User: What surface of the target, an anti-sigma factor antagonist from Streptosporangiaceae, does this 89-residue minibinder cover?

Target: MVPALNVRTWRDDSCTVIKAEGELDMASAPRFRAAIDEVLDPPGRPCLVMDLTEVPFCDSVGLGVLVGTLARVRDARGRLVLVTAPGMITHLLTITNLDRHFETCGSLHEALATFDAAA

Starting binder: NNLSPEEELEEIQEVADLAEKITLEFKEEVGDDVTEEIIEERIEEYAEEYKDMEPQNRKALLYFLLIDFRHYAERVRERKREEGEEEEQ

The two are predicted to dock like this:
Amino acid sequence: MVPALNVRTWRDDSCTVIKAEGELDMASAPRFRAAIDEVLDPPGRPCLVMDLTEVPFCDSVGLGVLVGTLARVRDARGRLVLVTAPGMITHLLTITNLDRHFETCGSLHEALATFDAAA
Amino acid sequence: NNLSPEEELEEIQEVADLAEKITLEFKEEVGDDVTEEIIEERIEEYAEEYKDMEPQNRKALLYFLLIDFRHYAERVRERKREEGEEEEQ
């Protein structure tokens, strides 16, 4: 019984939140990309918060999805914030020097508050 | 070396894509015989193969391969354990 990635998406005021739970890897990436596509396909400047606090494993394919998402959000002149717990994702960001590219917060509450302050 | 932020992301995306390709080949070639010894030997081989790659990208590539190969080995080990339990019944 391989753990599946569960993905939930909702609006919170001016932002869209995507929350993932489970492993982000080659097998689950298509599901994650599909959720991201639904959020980013509409025109406009996306305000996206990705809550990854329940993602204990992320491989090269999973990280590639995050990088591709950041590029798409930047091309649309939007903003992307990752919500991360200490663990594999934060370690991967540090090892790859992506921590200087991704804006991160420790909780969803903090992330949403940063959008209000940036107004 | 004087890459824009956008170019840095493109390079990391290329590294991740390369890691994915290599990992698929590794799974096909090694199959269920995967061990930590095999993983370490293959990582050393890739370190030599990509010795001329930009150092930060090479570091990222080798790290991706390590986590990808170990994750695959863990999945194989879990499946074999389940198979062993079924044979006892």
């Amino acid at each position: 019984m391989v753990p599946a990635l569960n993905v939930r998406t909702w609006r919170d005021d001016s932002c869209t939140v995507i929350k993932a739970e489970g492993e982000l890897d080659m097998a689950s990436a298509p599901r994650f990309r599909a959720a991201i596509d639904e959020v980013l396909d509409p025109p406009g400047r996306p305000c996206l918060v990705m809550d990854l606090t329940e993602v204990p494993f992320c491989d090269s394919v999973g990280l590639g999805v995050l990088v591709g998402t950041l590029a798409r959000v930047r091309d649309a002149r939007g903003r992307l914030v990752l919500v991360t717990a200490p663990g594999m994702i934060t370690h991967l960001l540090t090892i790859t020097n992506l921590d200087r590219h991704f804006e991160t917060c420790g909780s969803l509450h903090e992330a949403l508050a940063t959008f209000d302050a940036a107004a | 070396n004087n890459l824009s932020p956008e170019e840095e992301l493109e390079e990391i995306q290329e590294v991740a894509d390369l890691a994915e390709k290599i990992t698929l080949e590794f799974k096909e070639e090694v199959g269920d015989d995967v061990t930590e010894e095999i993983i370490e030997e293959r990582i050393e081989e890739y370190a030599e193969e990509y010795k001329d790659m930009e150092p930060q990208n090479r570091k990222a590539l080798l790290y991706f391969l390590l986590i990808d190969f170990r994750h695959y080995a863990e999945r194989v080990r879990e499946r074999k354990r389940e198979e062993g339990e079924e044979e006892e019944q």

Expert: It covers a largely helical patch where the target's hydrophobic L63, V67, L92 and L98 are bordered by charged residues such as E23, D59 and R100. The binder meets it with helices 1 and 3. All structures and outcomes here are computed predictions, with no binding measurements behind them.

User: What does Q56N do in the binder's helix 3?

Expert: Predicted affinity is about the same, so the starting design stays. Glutamine hydrogen-bonds to the target's N97 and I95 backbone, whereas the shorter asparagine only grazes N97. Those bonds seem to contribute little.

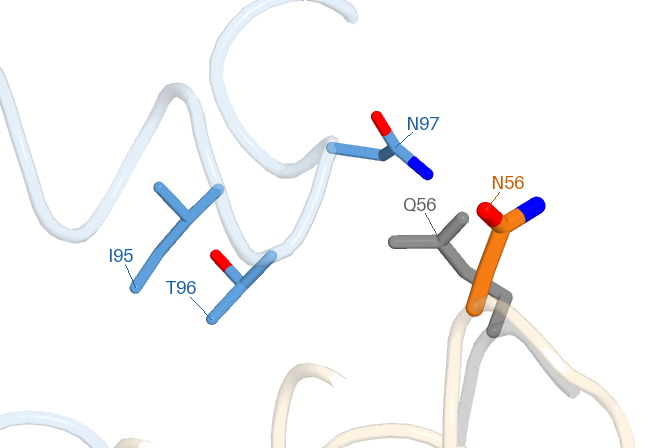
Q56N beside target I95, T96 and N97, with the old side chain gray, the new one orange and target residues blue. Throughout, dashed lines are the polar contacts of just the one model drawn; the description keeps to bonds found in a majority of the models.

User: And E20A, in helix 1?

Expert: The modelled interaction is essentially unchanged, and E20 stays. Glutamate rests against target M26 and V61, which alanine hardly reaches. Binder I12 gains contact with target T96, perhaps compensating.

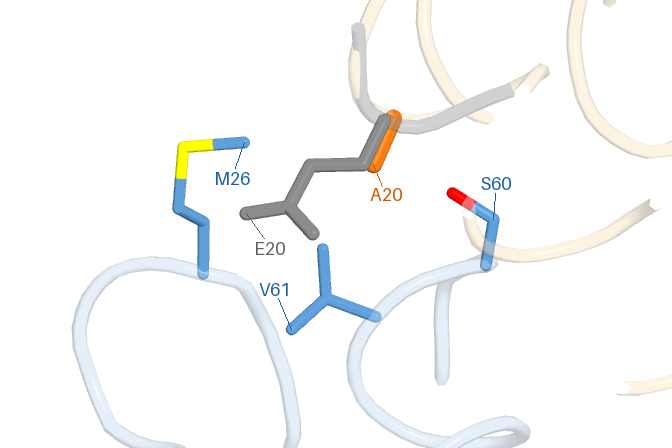
E20A near target M26, S60 and V61.

User: How does F64W in helix 3 fare?

Expert: This variant underperforms in silico and is dropped. Both rings lie against target S60, L63 and T96, and the binder even gains contacts elsewhere. The larger indole may fit awkwardly, though the contacts do not show why.

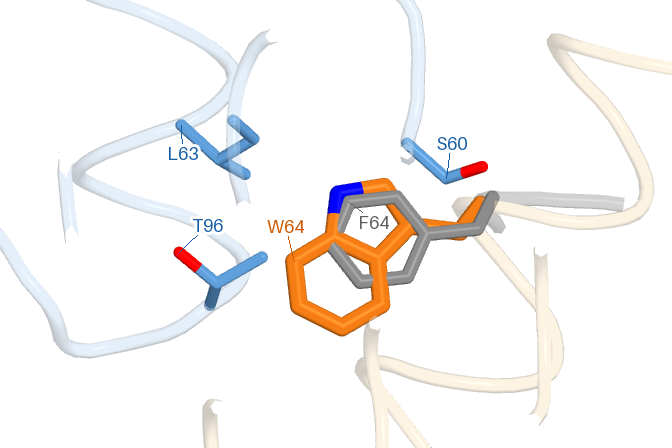
F64W with target S60, L63 and T96.

User: What about R75K, further along that helix?

Expert: Predicted affinity is higher, making this the best design so far. Arginine and lysine both form a salt bridge with target E23, so the contacts alone do not explain the gain.

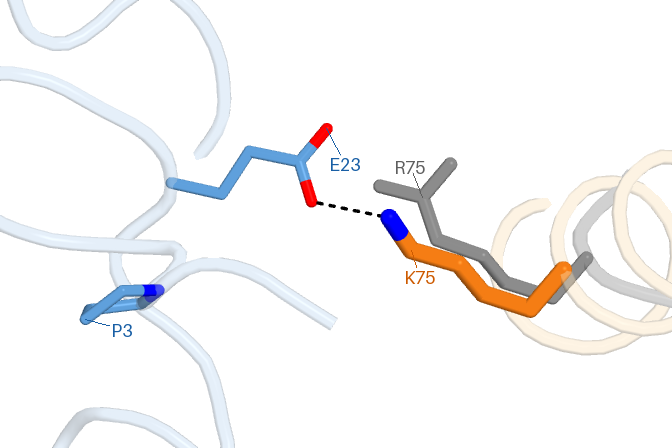
R75K with target P3 and E23.

User: What happens with E20L?

Expert: The modelled interaction gets weaker than with R75K alone, so E20 remains. Leucine keeps contact with target V61 but loses M26. Alanine gives up close contact with both at no apparent cost, so leucine's branched bulk may be the problem.

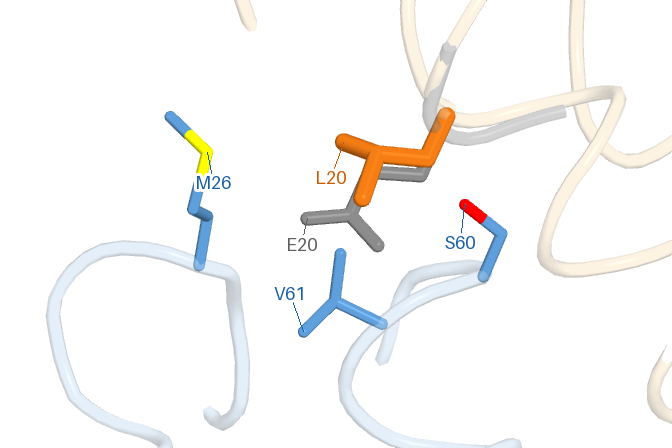
E20L beside target M26, S60 and V61.

User: And E8Q, early in helix 1?

Expert: Predicted affinity holds steady, and the replacement is not kept. Glutamine still touches and hydrogen-bonds to target H101 but, being neutral, loses the salt bridge to R100. That bridge appears dispensable.

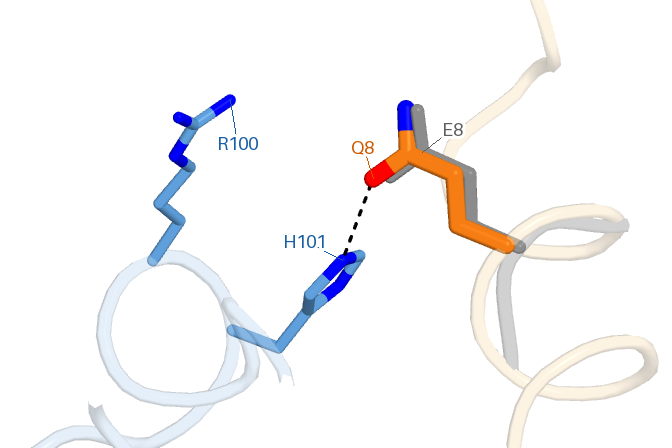
E8Q with target R100 and H101.

User: What do P5E and L9F do together in helix 1?

Expert: Predicted affinity is lower, so neither carries forward. Where proline only brushes the target, glutamate forms a salt bridge with R74 and a hydrogen bond with H101. Phenylalanine keeps leucine's contacts with target V67, L70 and H101 and adds L98. Other contacts come and go, with binder F64 losing target T96, for example. The binder may sit differently, but neither replacement can be blamed alone.

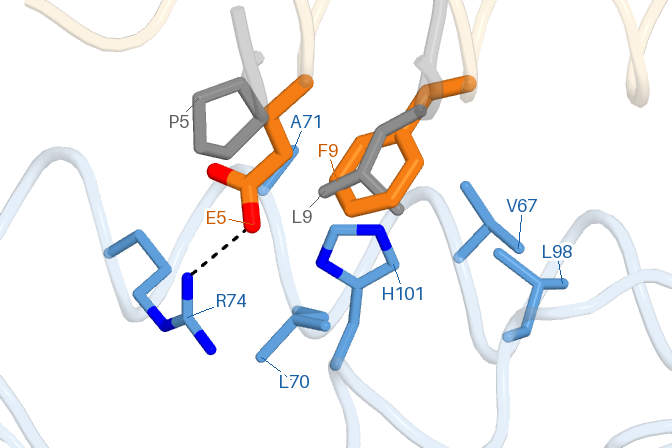
P5E and L9F among target V67, L70, A71, R74, L98 and H101.

User: How about Q13L in helix 1 with K75Y in helix 3?

Expert: The modelled interaction gets much weaker, and both are discarded. Leucine keeps glutamine's contact with target G64 and adds V67, but tyrosine loses the bridge to E23 and finds no lasting partner. Binder D68 also loses its hydrogen bond to the target's S60 backbone. The missing charge is a plausible cause, though this variant does not isolate it.

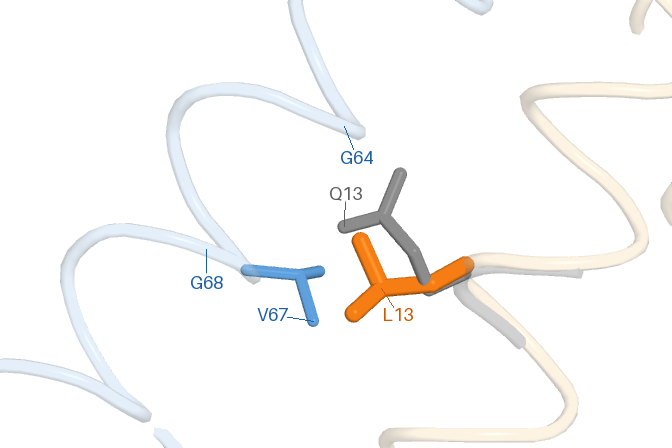
Q13L beside target G64, V67 and G68.

User: What does H71R do in helix 3?

Expert: It underperforms in silico, so H71 stays. In the best design so far, histidine hydrogen-bonds to target D25 and leans on F57. Arginine keeps F57 but trades D25 for a salt bridge with E23, where it may compete with the binder's K75.

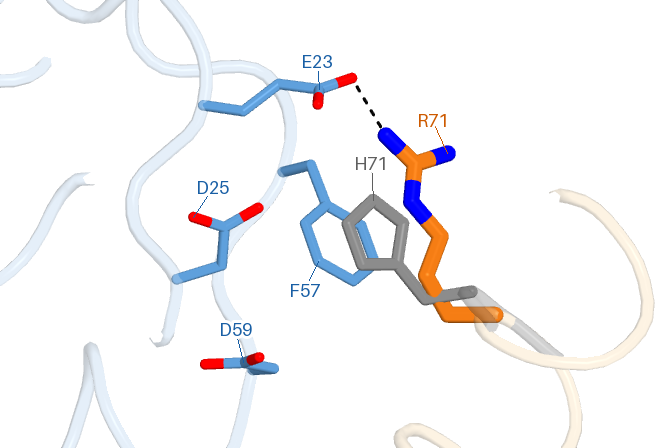
H71R with target E23, D25, F57 and D59.

User: And F64K combined with K75Y?

Expert: Predicted affinity is far lower, and the pair is dropped. The binder has no reliable placement, so its new contacts cannot be read. The replacements remove the ring against target S60, L63 and T96 and the charge paired with E23. Burying lysine near L63 is probably costly, but either change could contribute.

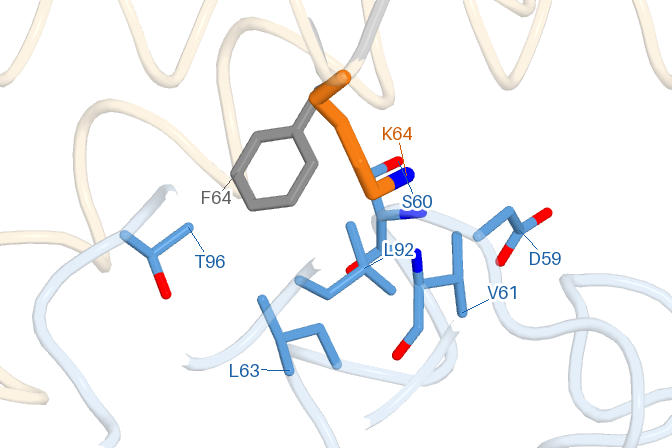
F64K overlaid on the earlier design's pose, with target D59, S60, V61, L63, L92 and T96.

User: What comes of E8K?

Expert: The variant performs about equally in silico, so E8 remains. Lysine gives up the bridge to target R100 and the hydrogen bond to H101, instead bonding to the T96 backbone and lying along N97, L98 and H101. This position seems to accept either charge.

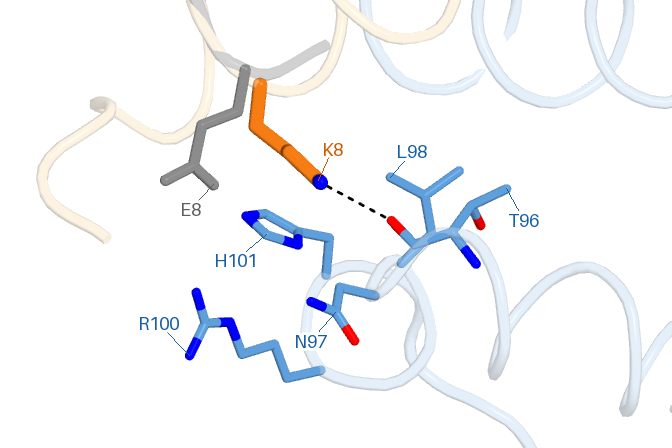
E8K near target T96, N97, L98, R100 and H101.

User: And I67Y, in helix 3?

Expert: The modelled interaction gets far weaker, and I67 stays. Isoleucine sits against target D59 and M88. Tyrosine keeps M88, reaches L92 and hydrogen-bonds to H91, while binder Y63 loses its hold on both H91 and L92. The new ring probably displaces its neighbour one helical turn away.

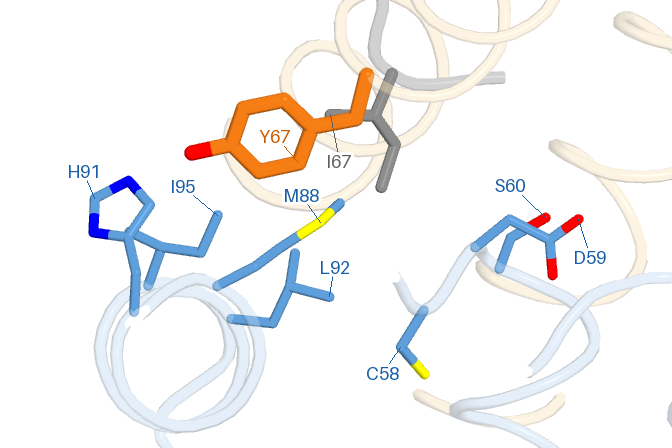
I67Y among target D59, M88, H91, L92 and nearby residues.

User: How does A16L in helix 1 fare?

Expert: It outperforms in silico and joins K75 in the best design so far. Alanine scarcely reaches target S60, whereas leucine settles against S60 and L63, probably filling spare room with hydrophobic surface. Nearby contacts shift too: binder F64 gains target L92, and binder Q13 takes over from L9 against target V67.

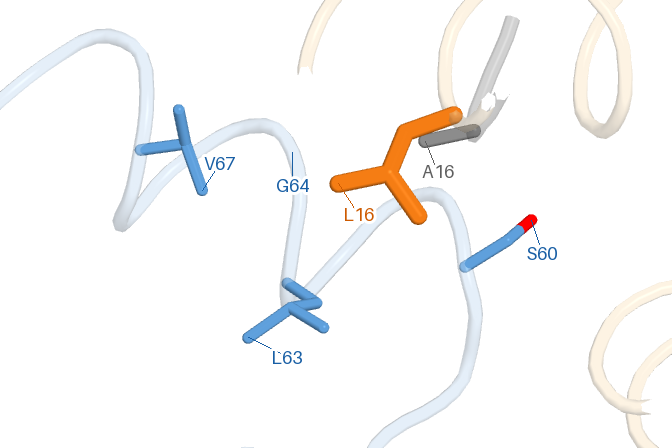
A16L with target S60, L63, G64 and V67.

User: What about I43V in helix 2 together with F64M?

Expert: Predicted affinity is higher, and both are carried forward. Neither residue at position 43 stays in touch with the target. Methionine meets target D59, S60, L63, L92 and T96, just as phenylalanine does, while binder Q56 and A60 settle against target N97 and T96, respectively. Flexible methionine may fit better, or valine may adjust the binder's fold; their effects cannot be separated.

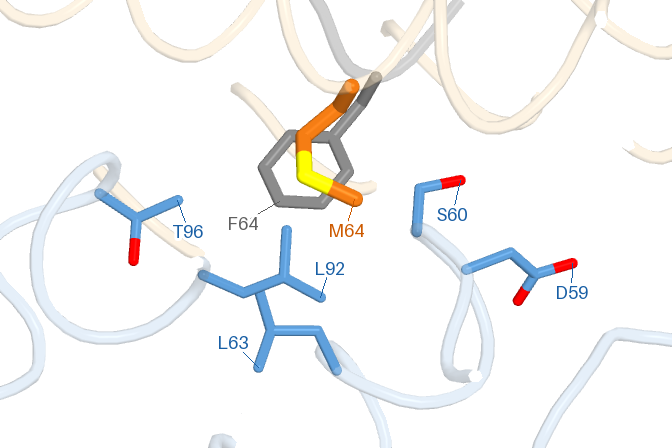
F64M among target D59, S60, L63, L92 and T96.

User: And P5S with Q56R?

Expert: The modelled interaction stays about as strong, so neither is adopted. Serine hydrogen-bonds to target R74 and H101, where proline merely skims H101. Arginine trades glutamine's hydrogen bond to the target's I95 backbone for one to N97, and brings its positive charge near R100. The effects may cancel, or each may be small.

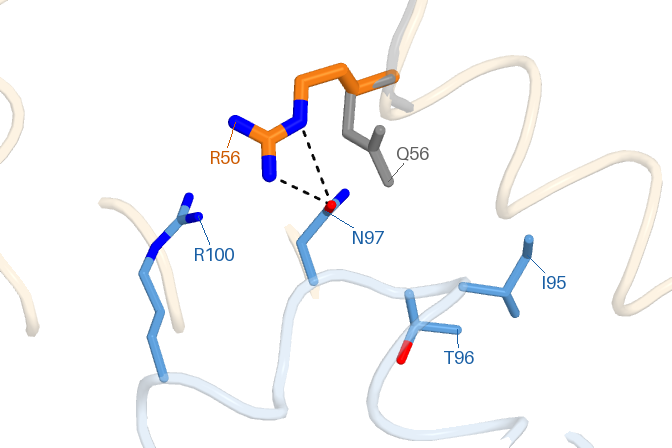
Q56R beside target I95, T96, N97 and R100.

User: What does P5N do?

Expert: Predicted affinity is much the same, and P5 stays. Asparagine makes fuller contact with target H101 than proline does, but extra contact at this edge seems to matter little.

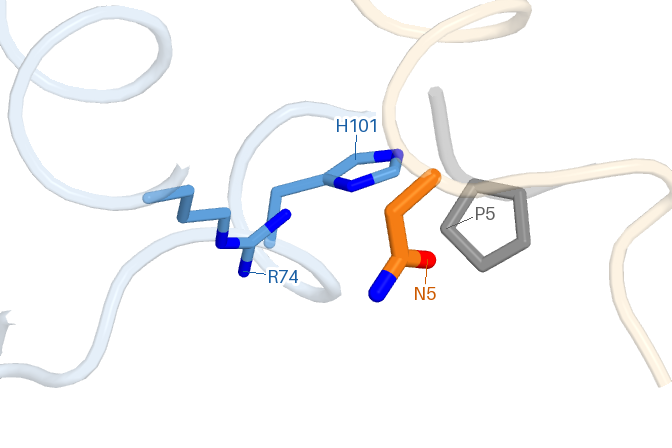
P5N with target R74 and H101.

User: Which design is best overall?

Expert: The one carrying A16L, I43V, F64M and R75K. It far outperforms the start in silico, and its interface is predicted with confidence.

Its sequence: NNLSPEEELEEIQEVLDLAEKITLEFKEEVGDDVTEEIIEERVEEYAEEYKDMEPQNRKALLYMLLIDFRHYAEKVRERKREEGEEEEQ

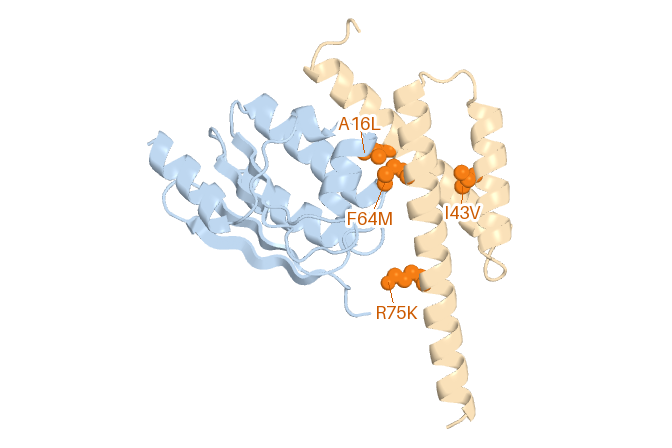
The final complex, with the target pale blue, the binder pale orange and side chains that differ from the start as orange spheres.

User: What does this target want from a binder?

Expert: At the centre, the predictions favor medium-sized hydrophobic side chains against target S60 and L63: leucine at binder position 16 and methionine at 64, the latter seen only alongside V43. Beside them, binder Y63 covers target H91, L92 and I95, binder I67 meets target F57 and M88, and binder D68 hydrogen-bonds to target S60, though Y63 and D68 are never varied. Facing the target's acidic loop, the predictions favor lysine at 75 for E23 and histidine at 71 for D25.

They disfavor tryptophan at binder position 64, tyrosine at 67, leucine at 20 and arginine at 71. Lysine at 64 and tyrosine at 75 also look risky, although both appear only in paired replacements. Positions 8 and 56 tolerate several polar side chains, and added contacts at 5 bring no predicted gain. Overall, the predictions favor filling the central patch without crowding neighbouring side chains, while keeping a positive partner for the target's E23.